Interviewer: The target is a response regulator transcription factor from an Anaerolineae bacterium, possibly just one domain: MTDIFIISEYLMFGHGLESLLTEEKELNVVGHEKDFDLALEKIRKLQPDVVVVFGNASDKAYLSIMSILEAKPNTQIIGVSVQDNTCYTYRATRWNALDVSDLVNAIKGDSTVELKYVC

The starting antibody Fv, numbered sequentially along each chain, is: VH: EVQLVESGAEVKKPGSSVKVSCKASGGTLNGPLVSWVRQAPGQGLEWMGGIFPTTGYANYAQKFQGRVTITADRSTSTVYMELSGLRSEDTAVYYCARGGGFLKLFALDLWGRGTLVTVSS VL: QSVLTQPPSASGTPGQRVTISCSGSSSNIGGFNVYWYQQLPGTAPKLLIYRNNEGSSGVPDRFSGSKSGTSASLAISGLRSEDEADYYCATEDDSLDGAVFGGGTKLTVL

Predicted complex (target, then binder):
Amino acid sequence: MTDIFIISEYLMFGHGLESLLTEEKELNVVGHEKDFDLALEKIRKLQPDVVVVFGNASDKAYLSIMSILEAKPNTQIIGVSVQDNTCYTYRATRWNALDVSDLVNAIKGDSTVELKYVC
Amino acid sequence: EVQLVESGAEVKKPGSSVKVSCKASGGTLNGPLVSWVRQAPGQGLEWMGGIFPTTGYANYAQKFQGRVTITADRSTSTVYMELSGLRSEDTAVYYCARGGGFLKLFALDLWGRGTLVTVSS
Amino acid sequence: QSVLTQPPSASGTPGQRVTISCSGSSSNIGGFNVYWYQQLPGTAPKLLIYRNNEGSSGVPDRFSGSKSGTSASLAISGLRSEDEADYYCATEDDSLDGAVFGGGTKLTVL
């Protein structure tokens, strides 16, 4: 059972997604919010496995993603751009950099710290 | 394949209500948005509202807020639109239409034939 | 009255290219996909274009759509007498939390 939280500034799209997910036995929509601050509060309590965010990818997407990751660091975030029908997947790993070699290893393709875009 | 079958024409008095039905024949209405669109004689198309039958979530155009109610019965694959407080300017053809899938809410590629509602004194 | 503004009429002769405009705002066309509908006399509307520029099933390639900023356009090339109809643009509007249609354009083929 995968717990999903939906953030949808445009409620019709979020409800459209929820309607489609109703038939998926392995998926459970645990919340749906328009207001981002209320969404973060519920994400801290519900600890969803996935957060789906509808919106325009060019706006405050980075700040929104970091706020969600602070509320649940291990959540998978899927950004949906309604205008061009593209999706982005974000995951983060948090780690301590004790010296420059840690950063060099991350740069060289060690994936201990990175945000990935997948769609 | 799937057809949207609307209820028959109605003649109503001012101040009354009308309830128009829209049934999917040869399929279901689960998933996509089902919209109600009306057209007064010689006038353009006007979105009244819609419903996601699977969840029961309905939304209405501001002009109709408070007078329109859209509901769904999943067991019969039927959507209903009820308009209250009828006036002569509510005389129109009322269409139901089904949208597309994800992010294509208003790709209305399946339409009923329309239901004429006449409001006369 | 309409949130989306279309010219009330357009005309052309057979073989010509005609365009029909649809003007909106950042709360609708600027942020959402645009759809176009054809309505022949006495019939229900028919979807022509979805996602700004994608033709619906069975729609000839001579129908094309485009979008720029807060405006959209339907173009009909190789105009034919059977193209005489009413044409409507439509899109979502986040300030209304719903959908809107343009006022419609009556196309006459001379």
């Amino acid at each position: 059972m995968t717990d999903i939280f939906i953030i949808s500034e445009y409620l019709m799209f979020g409800h459209g997604l929820e309607s489609l997910l109703t038939e998926e036995k392995e998926l459970n929509v645990v919340g749906h919010e328009k207001d981002f601050d209320l969404a973060l509060e519920k994400i801290r309590k519900l600890q969803p496995d996935v957060v789906v965010v509808f919106g325009n990818a060019s706006d405050k997407a980075y700040l929104s993603i970091m706020s969600i990751l602070e509320a649940k660091p291990n959540t998978q975030i899927i950004g949906v751009s309604v205008q061009d029908n593209t999706c982005y997947t974000y995951r983060a790993t948090r780690w301590n950099a004790l010296d420059v070699s840690d950063l060099v290893n991350a740069i060289k393709g060690d994936s201990t710290v990175e945000l990935k875009y997948v769609c | 394949e799937v057809q949207l079958v609307e209820s028959g024409a109605e003649v109503k008095k001012p101040g009354s209500s009308v309830k128009v039905s829209c049934k999917a024949s040869g399929g279901t209405l689960n998933g996509p948005l089902v919209s109600w669109v009306r057209q007064a004689p010689g006038q353009g198309l006007e979105w009244m509202g819609g419903i996601f039958p699977t969840t029961g979530y309905a939304n209405y155009a501001q002009k109709f807020q408070g007078r329109v109610t859209i509901t769904a019965d999943r067991s019969t694959s039927t959507v209903y639109m009820e308009l209250s407080g009828l006036r002569s300017e509510d005389t129109a053809v009322y269409y139901c239409a089904r949208g597309g899938g994800f992010l294509k809410l208003f790709a209305l590629d399946l339409w009923g034939r329309g239901t004429l509602v006449t409001v006369s004194s | 009255q309409s949130v989306l503004t279309q010219p009330p009429s357009a005309s052309g002769t057979p073989g010509q290219r005609v365009t029909i405009s649809c003007s909106g705002s950042s709360s609708n066309i600027g942020g959402f996909n645009v759809y176009w509908y054809q309505q022949l006399p006495g019939t229900a509307p028919k979807l022509l274009i979805y996602r700004n520029n994608e033709g619906s099933s069975g729609v000839p390639d001579r129908f094309s759509g485009s979008k720029s900023g807060t405006s959209a356009s339907l173009a009909i090339s190789g105009l034919r007498s059977e193209d005489e109809a009413d044409y409507y643009c439509a899109t979502e509007d986040d300030s209304l939390d719903g959908a809107v249609f343009g006022g419609g354009t009556k196309l006459t083929v001379l």

Designer: All structures and binding outcomes here are computed, not measured.

Interviewer: Characterise the binding outcome of H:Phe52Val + H:Thr55Pro + L:Asn33Gln + L:Asp97Arg, where H: and L: mark the heavy and light chains.

Designer: Unprefixed residues are the target's. In CDR-H2, H:Phe52 lies against helix residues Met12, His15, Gly16 and Ser19, and H:Thr55 against Glu18 and Ser19. L:Asn33 grazes Val82 and Gln83; L:Asp97 grazes Leu11 and Met12. Predicted binding is severely impaired. No reliable bound arrangement emerges, so contacts cannot explain it, though losing the ring and constraining the loop with proline are plausible causes.

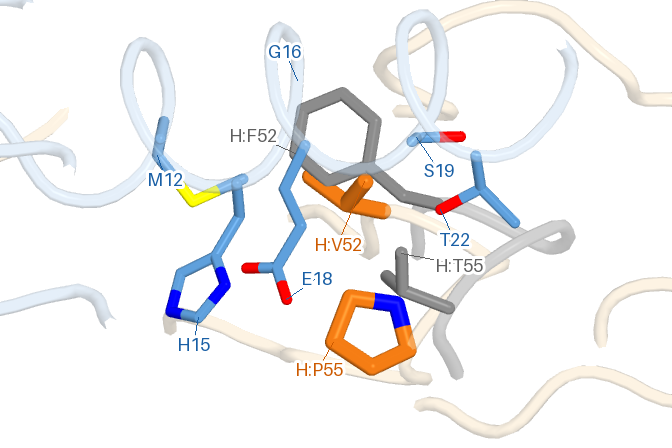
H:Phe52Val and H:Thr55Pro near Met12, His15, Glu18 and Ser19, with old side chains gray, new ones orange and target residues blue. The close-ups each come from a single predicted structure, whose polar contacts are dashed; the discussion ignores those that don't recur across predictions.

Interviewer: Does H:Thr55Ala + H:Tyr57Gln + L:Gly31Leu damage the interface?

Designer: H:Thr55 meets Glu18 and Ser19, H:Tyr57 rests on His15, and L:Gly31 skims Asn56, Val82 and Gln83. Yes, binding likely suffers. H:Ala55 loses Glu18, while H:Gln57 still reaches His15, without a ring. Thinner helix coverage may outweigh the backbone hydrogen bond between L:Leu31 and Gln83.

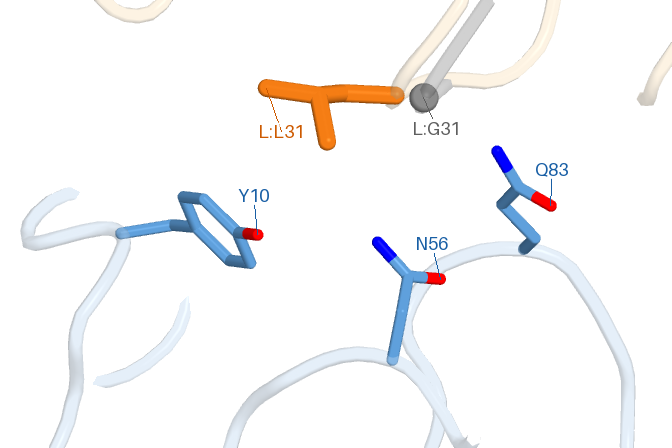
L:Gly31Leu beside Tyr10, Asn56 and Gln83.

Interviewer: Any binding penalty from H:Tyr57Trp + H:Leu105Ile?

Designer: H:Tyr57 touches His15, and H:Leu105 in CDR-H3 touches Met12 and Phe13. None; the prediction is a bonus. H:Trp57 covers Leu11, Met12 and His15, hydrogen-bonding to the histidine. H:Ile105 keeps both partners, and H:Phe106 picks up Met12 as H:Phe52 releases it. Broader nonpolar coverage may help, though neither change is isolated. This becomes the reference, the design subsequent mutants build on and are compared with.

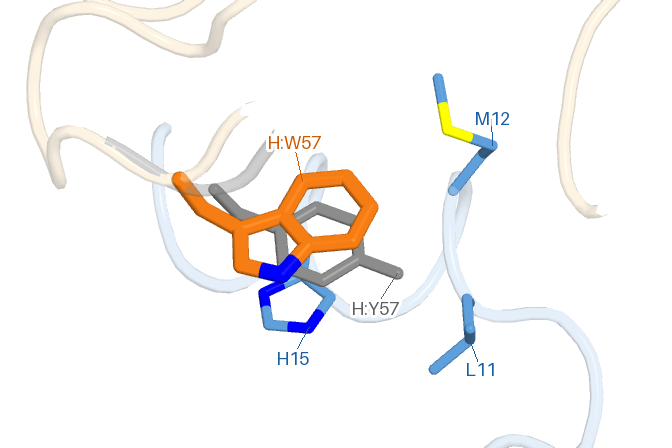
H:Tyr57Trp beside Leu11, Met12 and His15.

Interviewer: How does H:Thr55Arg + H:Phe102Arg + L:Gly30Lys + L:Arg51Ser affect recognition?

Designer: H:Thr55 contacts Glu18 and Ser19, and H:Phe102 sits against Leu17, Phe54 and Val80. L:Gly30's backbone hydrogen-bonds to Gln83, and L:Arg51 bonds to Asn85. Predicted recognition suffers greatly. Both light-chain bonds survive and H:Arg55 forms a salt bridge with Glu18, but H:Arg102 only brushes Leu20, while H:Leu103 and H:Ile105 lose Phe13. A charge probably suits that hydrophobic patch poorly.

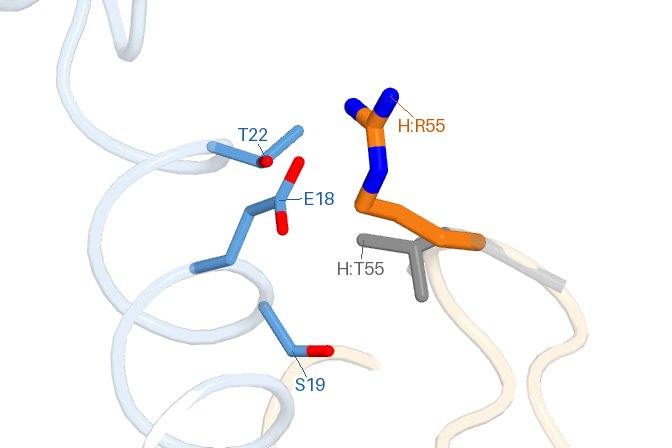
H:Thr55Arg beside Glu18, Ser19 and Thr22.

Interviewer: Is H:Ile105Asp + L:Gly98Lys a stronger binder?

Designer: H:Ile105 nestles against Met12 and Phe13; L:Gly98 has no lasting contact. No, it is predicted to be weaker. H:Asp105 merely grazes Gly16, H:Phe102 trades Val80 for Leu20, and L:Lys98 finds no partner. Burying a carboxylate between nonpolar side chains is likely too costly.

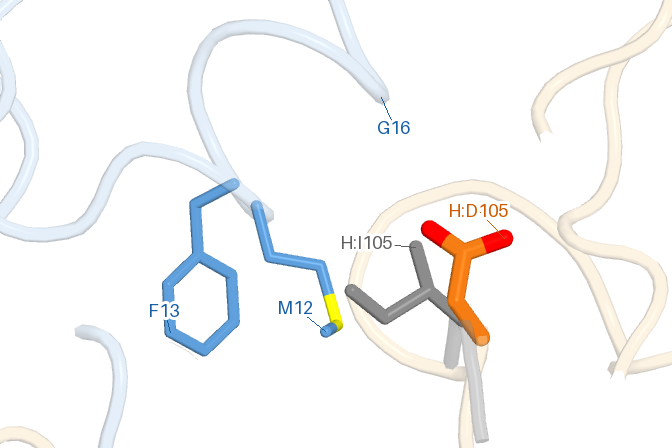
H:Ile105Asp beside Met12, Phe13 and Gly16.

Interviewer: Characterise the outcome of H:Trp57Val + L:Gly31Ala.

Designer: H:Trp57 spans Leu11, Met12 and His15, and L:Gly31 brushes Val82 and Gln83. Modelled binding is impaired. H:Val57 retains only His15, without the hydrogen bond, and L:Ala31 stays marginal. Valine seems too small to cover this stretch of helix.

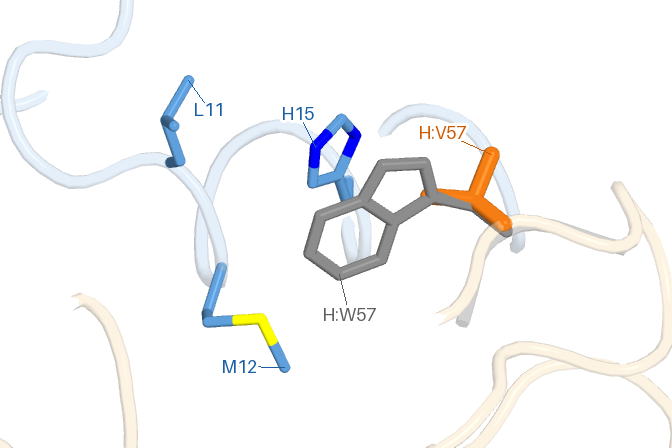
H:Trp57Val beside Leu11, Met12 and His15.

Interviewer: Would H:Ile105Phe + H:Phe106Tyr + L:Asp97Ser harm the interface?

Designer: H:Ile105 touches Met12 and Phe13, H:Phe106 touches Met12, and L:Asp97 touches Leu11. Yes, binding is expected to suffer. H:Phe105 keeps Met12 but exchanges Phe13 for Gly16 and Leu20. H:Tyr106 retains Met12, while L:Ser97 loses Leu11. Shape may matter as much as hydrophobicity at H:105, though the accompanying changes cloud that inference.

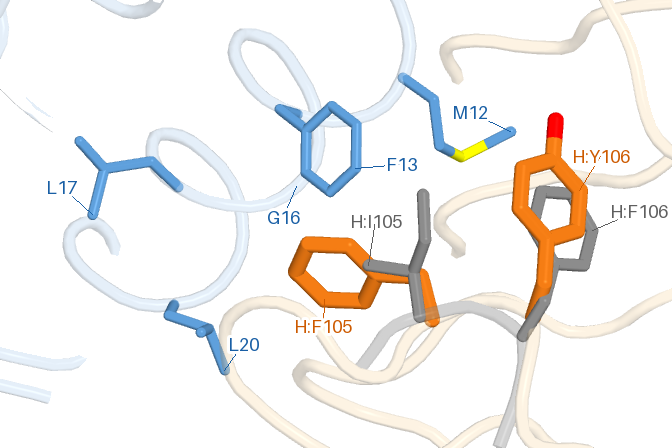
H:Ile105Phe and H:Phe106Tyr near Met12, Phe13, Gly16 and Leu20.

Interviewer: Any penalty from H:Phe52Val + H:Thr55Ser + L:Phe32Trp + L:Arg51Gln?

Designer: H:Phe52 covers His15, Gly16 and Ser19, and H:Thr55 meets Glu18 and Ser19. L:Phe32 contacts Tyr10, Phe13 and Val82; L:Arg51 hydrogen-bonds to Asn85. Yes, a large predicted penalty. L:Trp32 keeps its partners, but H:Val52 holds only His15, H:Ser55 disengages and L:Gln51 scarcely reaches Asn85. H:Gly31 also loses its backbone bond to Ser19. Both mutants containing H:Val52 fare very poorly, suggesting the ring matters, although both also alter H:55.

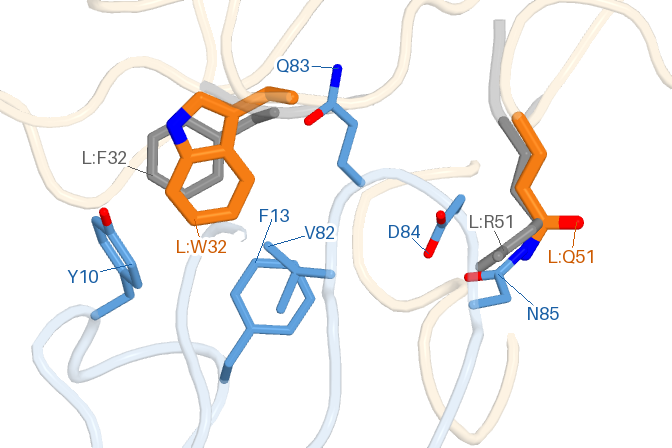
L:Phe32Trp and L:Arg51Gln near Tyr10, Phe13, Val82 and Asn85.

Interviewer: Help me understand the effect of H:Phe102Trp + H:Leu103Ser on recognition.

Designer: These CDR-H3 neighbours share Phe54 and Val80, with H:Phe102 also touching Leu17 and H:Leu103 touching Phe13. Recognition suffers in the model. H:Trp102 contacts Leu17, Leu20 and Val80 but misses Phe54, and H:Ser103 only skims Phe13 and Asn85. Lost hydrophobic packing probably outweighs a new salt bridge between L:Asp97 and Lys34.

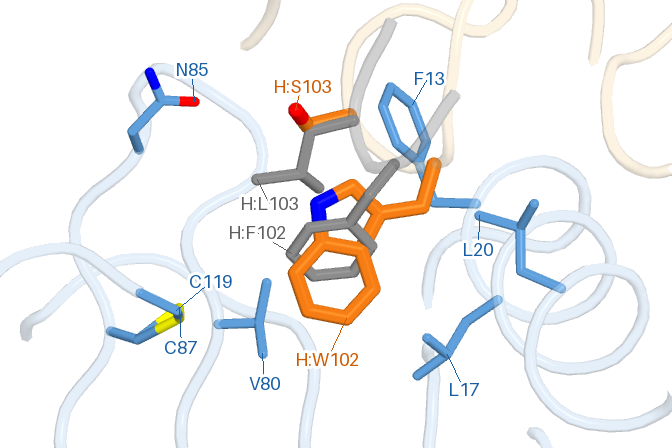
H:Phe102Trp and H:Leu103Ser near Phe13, Leu17, Leu20 and Val80.

Interviewer: Does H:Trp57Phe + L:Gly31Arg bind more strongly?

Designer: H:Trp57 covers Leu11 and Met12 and hydrogen-bonds to His15; L:Gly31 grazes Val82 and Gln83. No, it is predicted to bind about as well. H:Phe57 keeps Leu11 and His15, H:Phe52 regains Met12, and L:Arg31 makes a backbone bond to Gln83. A ring may be enough here without tryptophan's hydrogen bond.

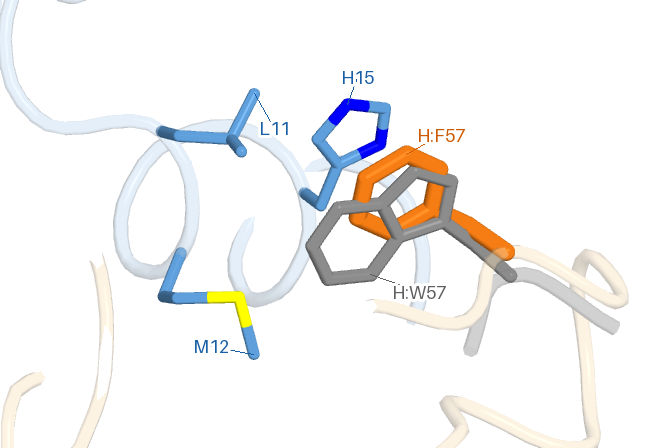
H:Trp57Phe beside Leu11, Met12 and His15.

Interviewer: Characterise the outcome of L:Gly31Ser + L:Arg51Thr + L:Asp97Val.

Designer: L:Gly31 lightly touches Val82 and Gln83, L:Arg51 bonds to Asn85, and L:Asp97 leans on Leu11. Computed binding is essentially unchanged. L:Ser31 remains peripheral, L:Val97 keeps Leu11, and L:Thr51 leaves Asn85, so that hydrogen bond appears dispensable.

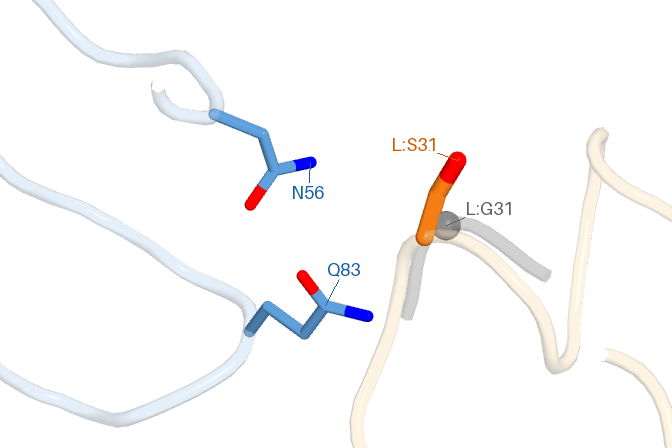
L:Gly31Ser beside Asn56 and Gln83.

Interviewer: Does H:Leu29Phe + H:Trp57Phe + H:Leu108Tyr + L:Asp97Glu damage the interface?

Designer: H:Leu29 and H:Leu108 make no persistent contact. H:Trp57 spans Leu11, Met12 and His15, and L:Asp97 meets Leu11. No, it likely benefits binding. H:Phe57 again holds Leu11 and His15, leaving Met12 to H:Phe52. The longer L:Glu97 keeps Leu11 and forms a salt bridge with Lys34. That may contribute, but H:Phe29 and H:Tyr108, still away from the target, could help indirectly through loop shape. All four carry forward as the reference.

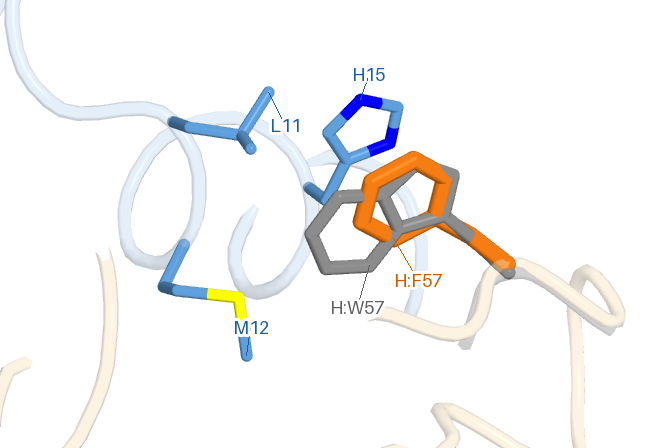
H:Trp57Phe with target residues Leu11, Met12 and His15.

Interviewer: Any penalty from H:Pro32Tyr + L:Gly30His + L:Gly31Ile?

Designer: In CDR-H1, H:Pro32 grazes Leu20. In CDR-L1, L:Gly30 grazes Gln83, and L:Gly31's backbone now bonds to Asn56. None; a bonus is predicted. H:Tyr32 settles against Leu20 and L:Ile31 against Tyr10, while L:His30 still only brushes Gln83. Added nonpolar packing at both edges plausibly outweighs the lost Asn56 bond, though the credit cannot be divided. This becomes the reference.

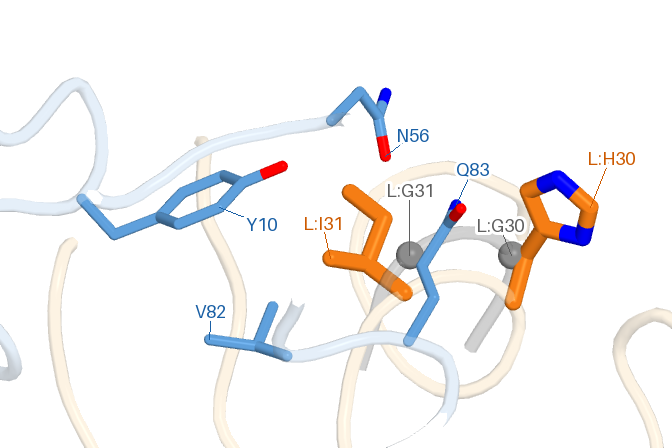
L:Gly31Ile and L:Gly30His near Tyr10, Asn56, Val82 and Gln83.

Interviewer: What does H:Asn30Lys + H:Phe57Tyr + L:Ile31Trp + L:Glu92Ile do to recognition?

Designer: H:Asn30 skims Leu20 and Glu23, H:Phe57 contacts Leu11 and His15, L:Ile31 contacts Tyr10, and L:Glu92 contacts Phe13. Predicted recognition suffers. H:Lys30 loses touch, H:Tyr57 swaps Leu11 for Met12, and L:Trp31 leaves Tyr10 for Asn56, while L:Ile92 keeps Phe13. Giving up Tyr10 and Leu11 may be the cost.

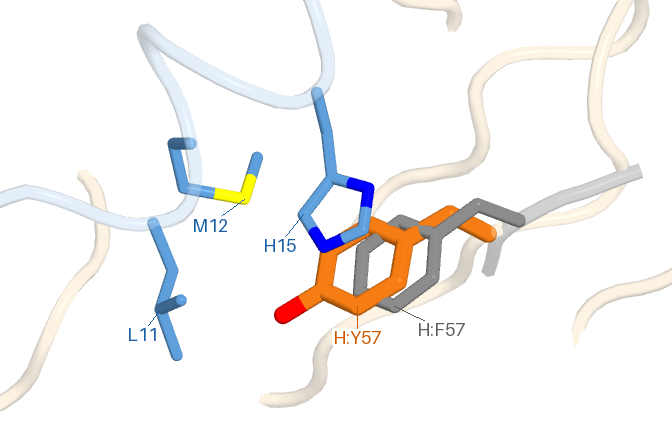
H:Phe57Tyr beside Leu11, Met12 and His15.

Interviewer: Is H:Gly31Pro + H:Phe57Tyr + L:Glu92Phe a stronger binder?

Designer: H:Gly31's backbone bonds to Ser19, H:Phe57 touches Leu11 and His15, and L:Glu92 touches Phe13. No, it should bind about as well, by prediction. H:Pro31 replaces that bond with packing against Ser19, Leu20 and Glu23, and H:Tyr57 and L:Phe92 both add Met12. However, H:Tyr32 loses Leu20 and H:Thr54 loses its hydrogen bond to Glu23, so gains and losses may cancel.

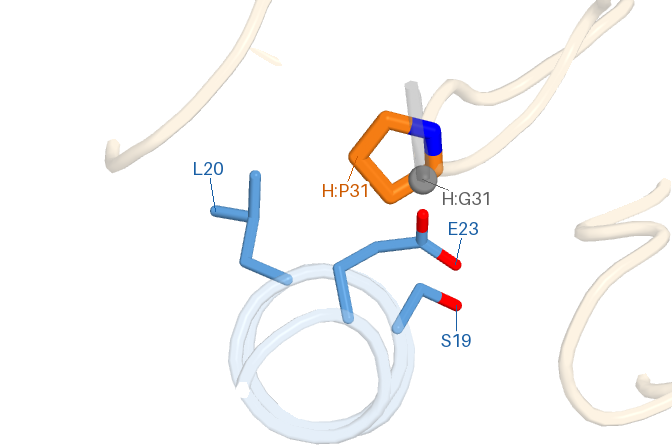
H:Gly31Pro beside Ser19, Leu20 and Glu23.

Interviewer: Which design is best overall?

Designer: The one carrying H:Leu29Phe + H:Pro32Tyr + H:Tyr57Phe + H:Leu105Ile + H:Leu108Tyr + L:Gly30His + L:Gly31Ile + L:Asp97Glu. It is predicted to bind far better than the start, with moderate confidence in the interface. Its sequence is: VH: EVQLVESGAEVKKPGSSVKVSCKASGGTFNGYLVSWVRQAPGQGLEWMGGIFPTTGFANYAQKFQGRVTITADRSTSTVYMELSGLRSEDTAVYYCARGGGFLKIFAYDLWGRGTLVTVSS VL: QSVLTQPPSASGTPGQRVTISCSGSSSNIHIFNVYWYQQLPGTAPKLLIYRNNEGSSGVPDRFSGSKSGTSASLAISGLRSEDEADYYCATEDDSLEGAVFGGGTKLTVL

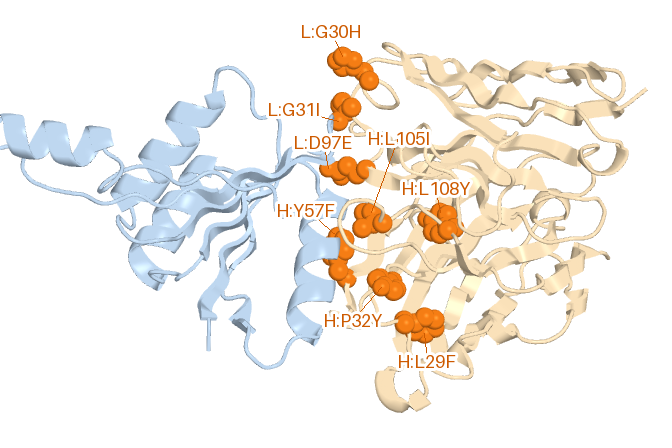
The final complex, with target pale blue, binder pale orange and side chains differing from the start as orange spheres.

Interviewer: What does this target want from a binder?

Designer: The predictions favor nonpolar coverage of the helix from Leu11 to Leu20 and the adjoining patch at Phe54 and Val80. That means phenylalanine at H:102, leucine at H:103 and a branched aliphatic side chain at H:105, against Met12 and Phe13. Along the helix they favor aromatic rings at H:52 and H:57, with threonine at H:55.

At the edges, the best design sets H:Tyr32 against Leu20 and L:Ile31 and L:Phe32 against Tyr10, with salt bridges from L:Glu97 to Lys34 and framework H:Arg74 to Glu23. Since changes come in groups, individual contributions remain inferences. The predictions argue against charges at H:102 or H:105, shrinking H:52, H:57 or H:103, and bulkier rings at H:102 or H:105. New polar contacts at the rim do not appear to make up for lost central packing.